Interviewer: The target is a UspA domain-containing protein from Planctomycetaceae: MSGQPSSLTVVPIDFSDNTPAVLEQALLLASSPDDIRCIHVLSNQANMSPGTLWGDVDDEKRHKAVKKYFIDHYGEFNVSQNQLEVRIGSPGFVIADYAKEIKAHLIVISSHGRHGLPRLLLGSVTERVIREAHCDVYVLRTQK

The starting design is a 69-residue minibinder: ERERLRELLDRLLEEINRILAEIDRLAEELGEPPTVPILLRKHDDGTWSFRLRVDGPFGLEIPGYRRRR

Structure prediction before any mutation:
């Protein structure tokens, strides 16, 4: 594969109101939409109540549902569902690990606030990504 | 060496957060919160630098954490 220059841009997707802005910014920074690699981290499994193991929450079904939602809402950005990776785990670590795994040269992430807290700090997921990243990080701060 | 690099990054992140807090304080007084994109560059020696893009005089780089290109 191998001959691919290190041009990939990782875009963490949280499906918040900020997602379109982050995608738009990543597309402006990337050489091509094909260089975008989105990742969504399913981080709230442990909080699902019926047995935490919703095996019921079949991972394959969850991945399919997330990918379908992504295309239904963000297909206009010319990014296919093959460009969306879905993983389970702690968001900051998973995002950074994925970026390293695919040898991305940039991570574009939003710094998202809080629900009623003093705004403004980078946010714990964003700081974790920065601490673990092997590459440059572009942080788009968003307003509430 | 890793510990030193971690401490340098800690200080850089604290500085970014201080700057962001000041920007928000000023924006609240002025009623127009700015969008503040931040580029953090990781250099080959493991150090980081950052650049803020804010309309106005807020471009900052932290000494010791960035390399000139």
């Amino acid at each position: 594969m191998s001959g691919q220059p290190s041009s990939l841009t990782v875009v963490p997707i949280d499906f918040s109101d900020n997602t379109p802005a982050v995608l738009e910014q990543a597309l402006l920074l990337a050489s091509s939409p094909d260089d975008i690699r989105c990742i969504h981290v399913l981080s709230n499994q442990a909080n699902m109540s019926p047995g935490t193991l919703w095996g019921d929450v079949d991972d394959e079904k969850r991945h399919k549902a997330v990918k379908k939602y992504f295309i239904d809402h963000y297909g206009e950005f010319n990014v296919s569902q093959n460009q969306l990776e879905v993983r389970i785990g702690s968001p900051g670590f998973v995002i950074a690990d994925y970026a390293k795994e695919i040898k991305a040269h940039l991570i574009v992430i939003s710094s998202h606030g809080r629900h009623g807290l003093p705004r403004l700090l980078l946010g714990s997921v964003t700081e974790r990504v920065i601490r673990e990243a092997h590459c440059d990080v572009y942080v788009l701060r968003t307003q509430k | 060496e890793r510990e030193r690099l971690r401490e340098l990054l800690d200080r850089l992140l604290e500085e970014i957060n201080r700057i962001l807090a000041e920007i928000d304080r000023l924006a609240e007084e002025l009623g127009e919160p700015p969008t503040v994109p931040i580029l953090l560059r990781k250099h080959d020696d493991g150090t980081w630098s950052f650049r803020l893009r804010v309309d106005g005089p807020f471009g900052l780089e932290i000494p010791g954490y960035r390399r000139r290109r």

Where do they meet?

Designer: The binder's first strand pairs with the target strand carrying Val137, Tyr138 and Val139. Its first helix lies across the target's Leu122 and Ile130 and forms salt bridges with Arg119, Arg131 and Arg141. Residues numbered above 100 are always the target's, and lower numbers are the binder's. The structures and binding effects are all computed, not measured, and may be mistaken.

Interviewer: What happens with leucine 20 to valine and leucine 39 to tyrosine?

Designer: Predicted binding is far weaker than for the starting design, which remains the current lead. Leu20, on the helix, rests against the target's Leu122 and Arg141, while Leu39, on the strand, meets Tyr138. The mutant has no reliable placement on the target. Valine may be too short or tyrosine too bulky, but their effects cannot be separated.

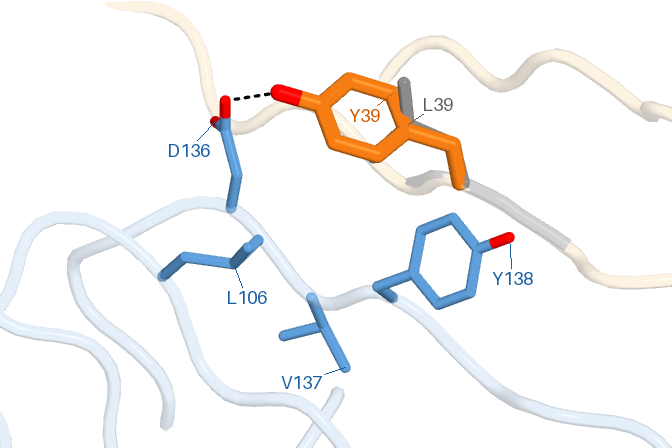
Leucine 39 to tyrosine near target Tyr138 and Leu106, with the old side chain gray, the new one orange and target residues blue. In every panel, a dashed line is a polar contact in that particular model; the text follows the consensus of the predictions, so the two can differ.

Interviewer: And leucine 9 to alanine, aspartate 10 to asparagine and leucine 13 to aspartate?

Designer: Predicted affinity falls sharply. All three original helix residues contact the target's Arg131, Asp10 through a salt bridge, and Leu13 also covers Ile130. The new arrangement is uncertain, but the edits shrink one greasy side chain, neutralize the bridging charge and put a carboxylate where burial is probably costly.

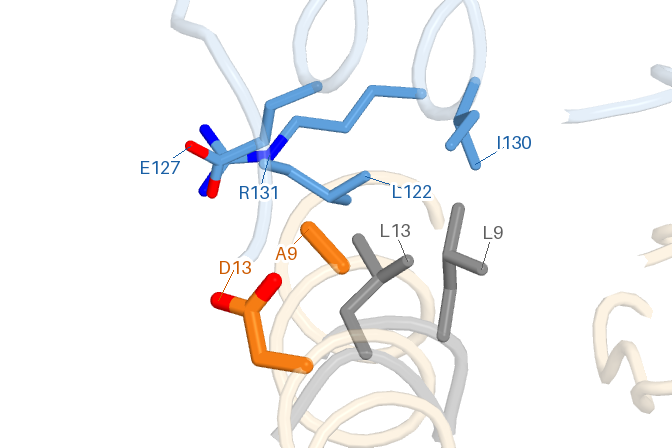
Leucine 13 to aspartate and leucine 9 to alanine, beside target Ile130 and Arg131.

Interviewer: What about leucine 13 to valine with glutamate 28 to glutamine?

Designer: That mutant is much less likely to bind, by the model, and finds no convincing fit. Valine is hydrophobic but shorter than leucine and less suited to a helix, so it may cover the target's Ile130 poorly. Glutamine cannot keep Glu28's salt bridge to Arg119. Either could matter.

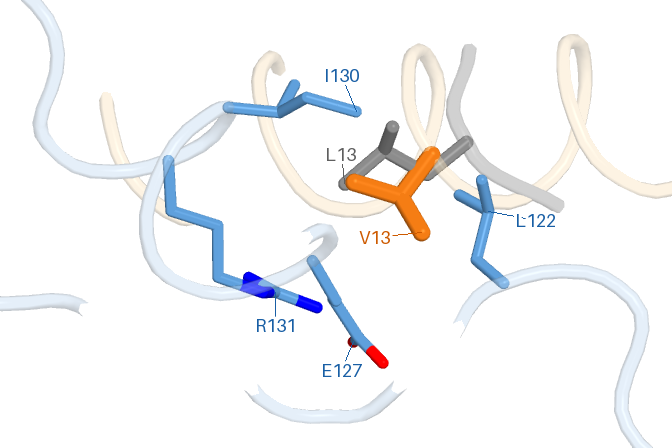
Leucine 13 to valine, near target Ile130 and Arg131.

Interviewer: How do leucine 40 to lysine and arginine 41 to glutamate fare?

Designer: The pair is predicted to be very harmful. On the binder's strand, Leu40 touches the target's Ile130 and pairs its backbone with Val137, while Arg41 lies against Asp136. With no dependable structure for the mutant, I can only infer that lysine brings charge into a hydrophobic patch and glutamate repels Asp136.

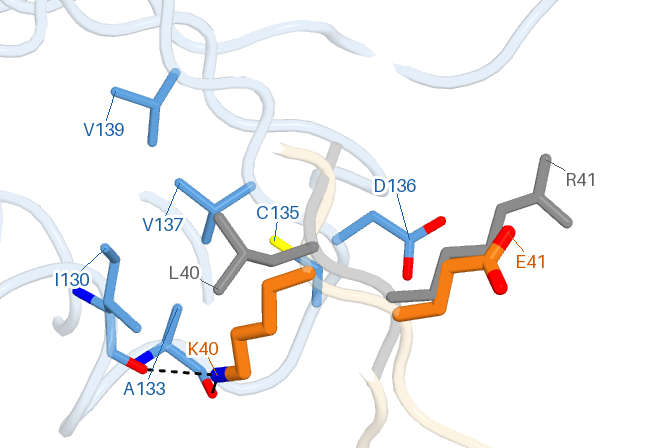
Leucine 40 to lysine and arginine 41 to glutamate, with target Ile130, Asp136 and Val137.

Interviewer: And leucine 20 to methionine with lysine 42 to methionine?

Designer: Predicted binding is much weaker, and the new contacts are unresolved. Lys42, on the strand, leans on the target's His134 and hydrogen bonds to the backbone of Ala133, a bond methionine's side chain cannot donate. The more flexible Met20 may also fit Leu122 less snugly than leucine does.

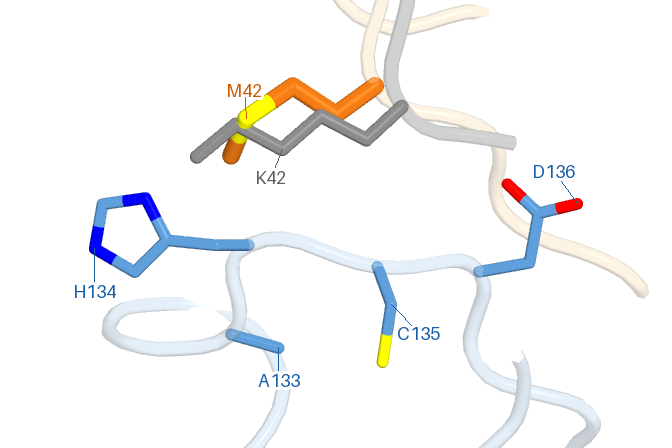
Lysine 42 to methionine, beside target Ala133 and His134.

Interviewer: What comes of glutamate 28 to glutamine and leucine 40 to phenylalanine?

Designer: Predicted affinity falls a long way. Gln28 gives up the salt bridge to the target's Arg119 and finds no lasting partner. Phe40 keeps the Ile130 contact and the strand pairing, and adds Val139. However, the binder's Ile16 and Leu20 come away from Leu122, and Trp48 from Ala133. The larger ring may wedge its neighbours off the target, though the lost charge could also contribute.

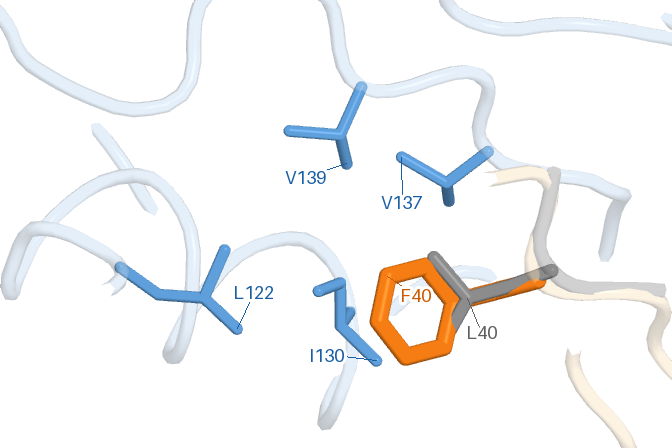
Leucine 40 to phenylalanine, among target Leu122, Ile130, Val137 and Val139.

Interviewer: What do leucine 9 to glutamine, isoleucine 16 to valine and asparagine 17 to tyrosine do?

Designer: By the model, this mutant is far less likely to bind. On the helix, Asn17 hydrogen bonds to the target's Glu127 and the backbone of Leu122, a geometry that tyrosine probably cannot reproduce. The other edits offer less hydrophobic surface to Arg131 and Leu122. No clear bound arrangement emerges to distinguish these explanations.

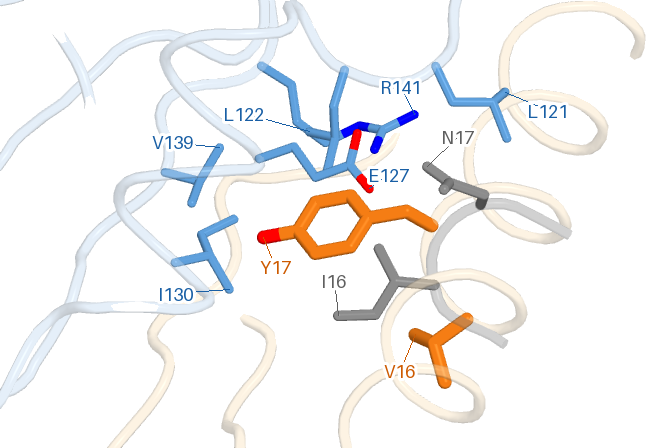
Asparagine 17 to tyrosine and isoleucine 16 to valine, near target Leu121, Leu122 and Glu127.

Interviewer: What of aspartate 24 to asparagine and leucine 40 to aspartate?

Designer: They are predicted to be severely harmful, leaving the binder's position in doubt. Asparagine lacks the charge for Asp24's salt bridge from the helix to the target's Arg141. Asp40 would put a charge beside Ile130, as Lys40 would, suggesting that neither sign suits this spot, though neither edit comes alone.

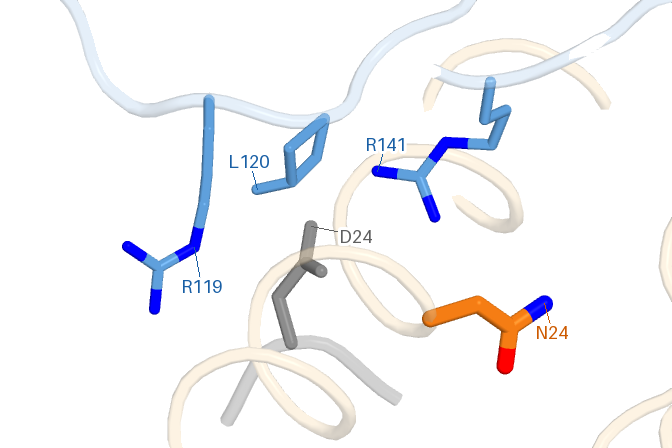
Aspartate 24 to asparagine, overlaid on the earlier design's pose, with target Arg119 and Arg141.

Interviewer: And isoleucine 16 to leucine with proline 37 to threonine?

Designer: Predicted binding is stronger, and this becomes the current lead. Leu16 still meets the target's Leu122, and Thr37 still meets Tyr138. The neighbouring Val36 gains a backbone hydrogen bond with Arg141, while Leu20 loses touch with that arginine. Proline constrains a strand, so replacing it plausibly lets the pairing extend, but this mutant cannot divide the credit.

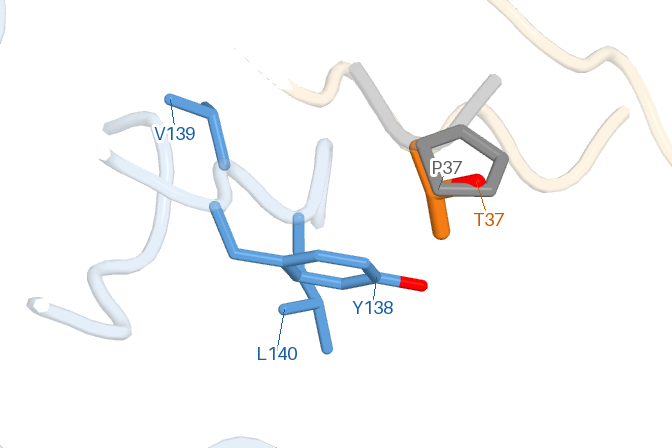
Proline 37 to threonine, beside target Tyr138, Val139 and Leu140.

Interviewer: From there, what about alanine 21 to aspartate, arginine 41 to alanine and lysine 42 to methionine?

Designer: Predicted affinity falls steeply, with no trustworthy complex. In the current lead, Ala21 on the helix only grazes the target's Leu121, Arg41 forms a salt bridge with Asp136, and Lys42 bonds to Ala133. Losing those polar interactions could be responsible, as could placing a charge next to Leu121.

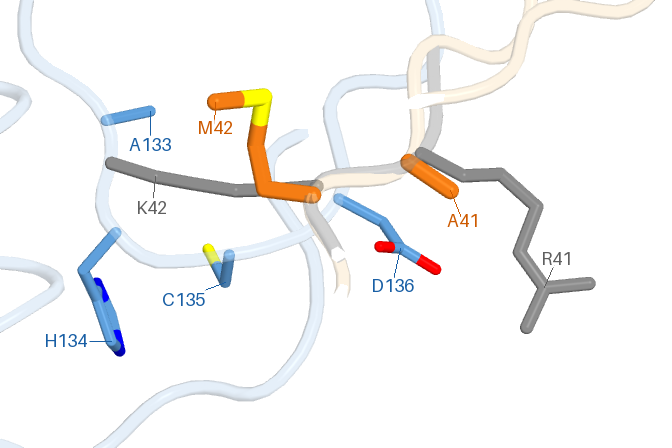
Lysine 42 to methionine and arginine 41 to alanine, near target Ala133, His134 and Asp136.

Interviewer: How about aspartate 10 to serine and valine 36 to threonine?

Designer: Together they are predicted to be harmless, with no clear gain, so the current lead stays. Ser10 replaces the salt bridge to the target's Arg131 with a hydrogen bond. Thr36, branched like valine, keeps the backbone bond to Arg141, and Leu20 touches that arginine again.

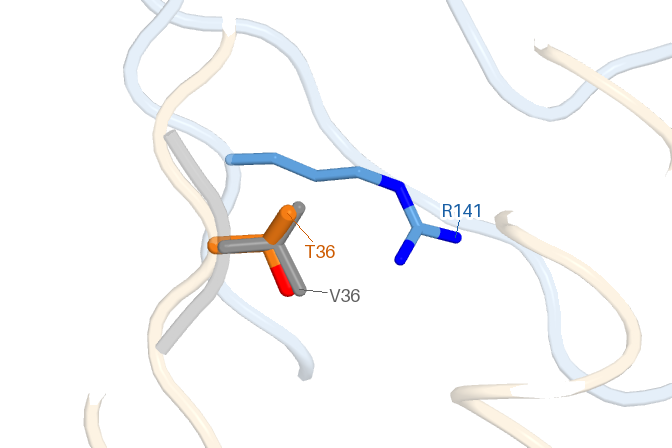
Valine 36 to threonine, next to target Arg141.

Interviewer: What happens with leucine 9 to arginine, leucine 13 to valine and leucine 20 to glutamate?

Designer: Predicted binding is far weaker, and none of the edits is kept. These three helix leucines lie against the target's Arg131, Ile130, Leu121 and Leu122, and where their replacements sit is unclear. Arg9 may repel Arg131, Val13 may fall short of Ile130, and Glu20 would set a charge against the two target leucines.

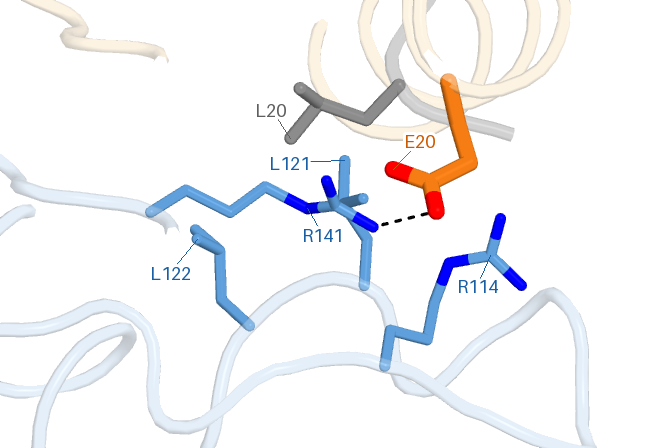
Leucine 20 to glutamate, near target Leu121, Leu122 and Arg141.

Interviewer: And arginine 2 to glutamate, proline 34 to alanine and valine 36 to threonine?

Designer: Predicted affinity rises, and all three edits join the current lead. Pro34 has no persistent target contact, whereas Ala34 pairs its backbone with the target's Gln143. Thr36 holds the bond to Arg141, Leu20 regains its contact there, and position 2, on the helix, stays out of the interface. Alanine has the backbone NH that proline lacks, so longer strand pairing is a likely explanation, although that edit is not isolated.

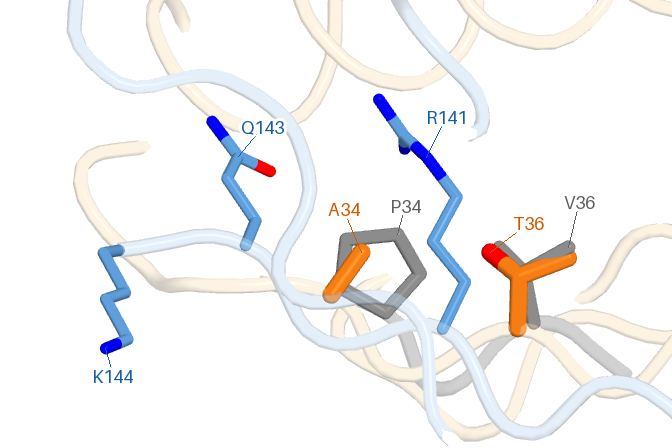
Valine 36 to threonine and proline 34 to alanine, beside target Arg141 and Gln143.

Interviewer: With Glu2, Ala34 and Thr36 in place, how do aspartate 10 to serine and arginine 41 to threonine fare?

Designer: Predicted binding is about the same, and neither is kept. Ser10 hydrogen bonds to the target's Arg131, Thr41 lies against Asp136 as arginine does, and Leu9 gains contact with Ile130. Position 41 apparently needs no positive charge.

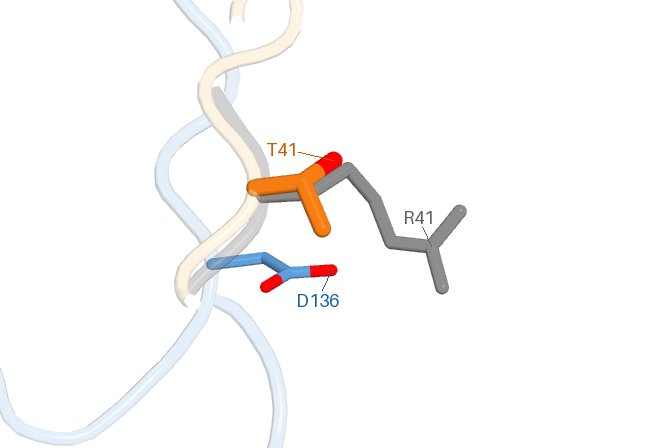
Arginine 41 to threonine, beside target Asp136.

Interviewer: And glutamate 7 to arginine with aspartate 10 to serine?

Designer: Predicted affinity falls sharply. Position 7, on the helix, has no stable target contact either way, and Ser10 still bonds to Arg131. Asn17 gains contact with Leu122, but Ile38 loses its packing against Val139, as do Leu40 and Trp48 against Val137. Since Ser10 is tolerated in other mutants, suspicion falls on Arg7, though its contacts do not explain why.

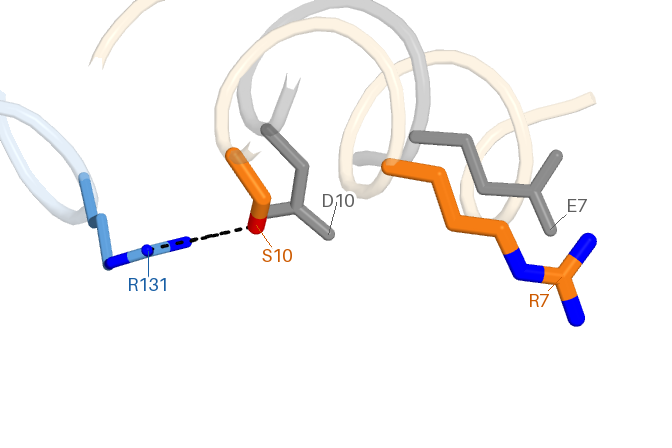
Aspartate 10 to serine and glutamate 7 to arginine, with target Arg131.

Interviewer: What of aspartate 10 to serine, leucine 16 to isoleucine and arginine 41 to threonine?

Designer: Predicted affinity hardly moves, and the current lead stays. The edited positions keep their target partners, Arg131, Leu122 and Asp136, despite some shifts elsewhere. Restoring Ile16 seems harmless, which hints that Thr37 matters more in the earlier gain, though no mutant isolates it.

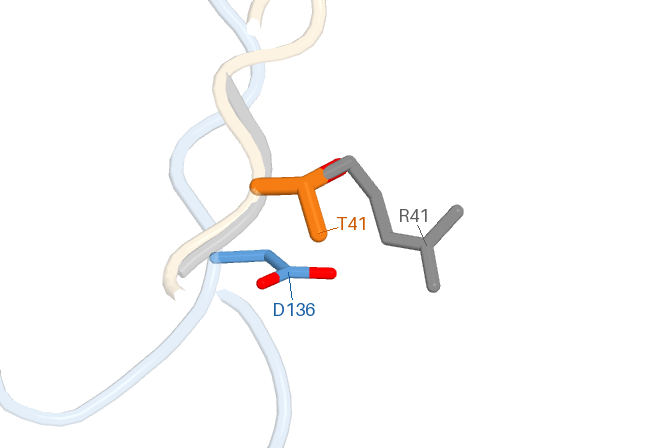
Arginine 41 to threonine, near target Asp136.

Interviewer: And aspartate 10 to serine, arginine 41 to threonine and aspartate 44 to alanine?

Designer: They are predicted to be harmless but bring no clear gain and are not carried forward. Ser10 and Thr41 again meet the target's Arg131 and Asp136, while position 44, in a loop, has no regular target partner before or after.

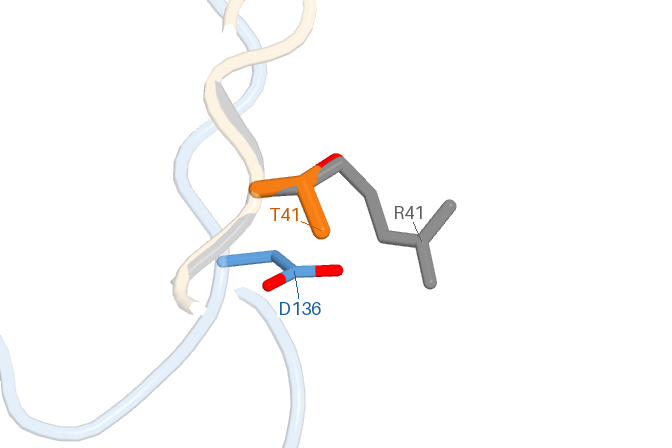
Arginine 41 to threonine, with target Asp136.

Interviewer: Which design is best overall?

Designer: The one with Glu2, Leu16, Ala34, Thr36 and Thr37, whose predicted binding is far stronger than at the start: EEERLRELLDRLLEELNRILAEIDRLAEELGEPATTTILLRKHDDGTWSFRLRVDGPFGLEIPGYRRRR

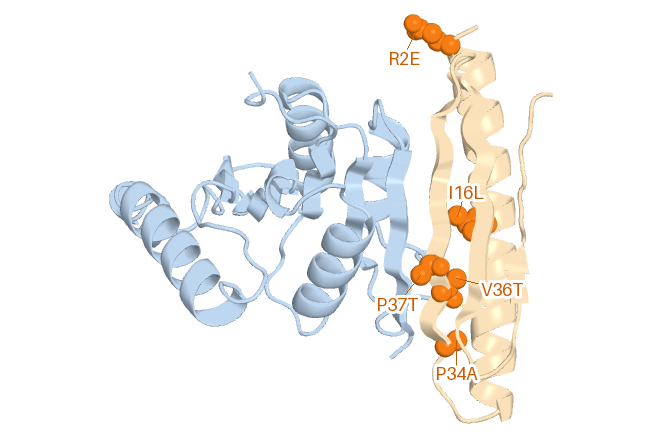
The final complex, with the target pale blue, the binder pale orange and side chains that differ from the start as orange spheres.

Interviewer: What does this target want from a binder?

Designer: The predictions favor a strand without prolines at 34 and 37, whose positions 34, 36, 38 and 40 pair with the target's backbone from Gln143 to Val137. They favor hydrophobic side chains around Leu122 and Ile130: leucine at 13, 20 and 40, leucine or isoleucine at 16, and Trp48. Polar Asn17, Asp24 and Lys42 engage Glu127, Arg141 and Ala133, while 10 accepts serine and 41 threonine. With the caution that these edits come in groups, the predictions argue against charge in the hydrophobic patch, valine at 13 or 20, an aromatic ring at 40, methionine at 42 and arginine at 7.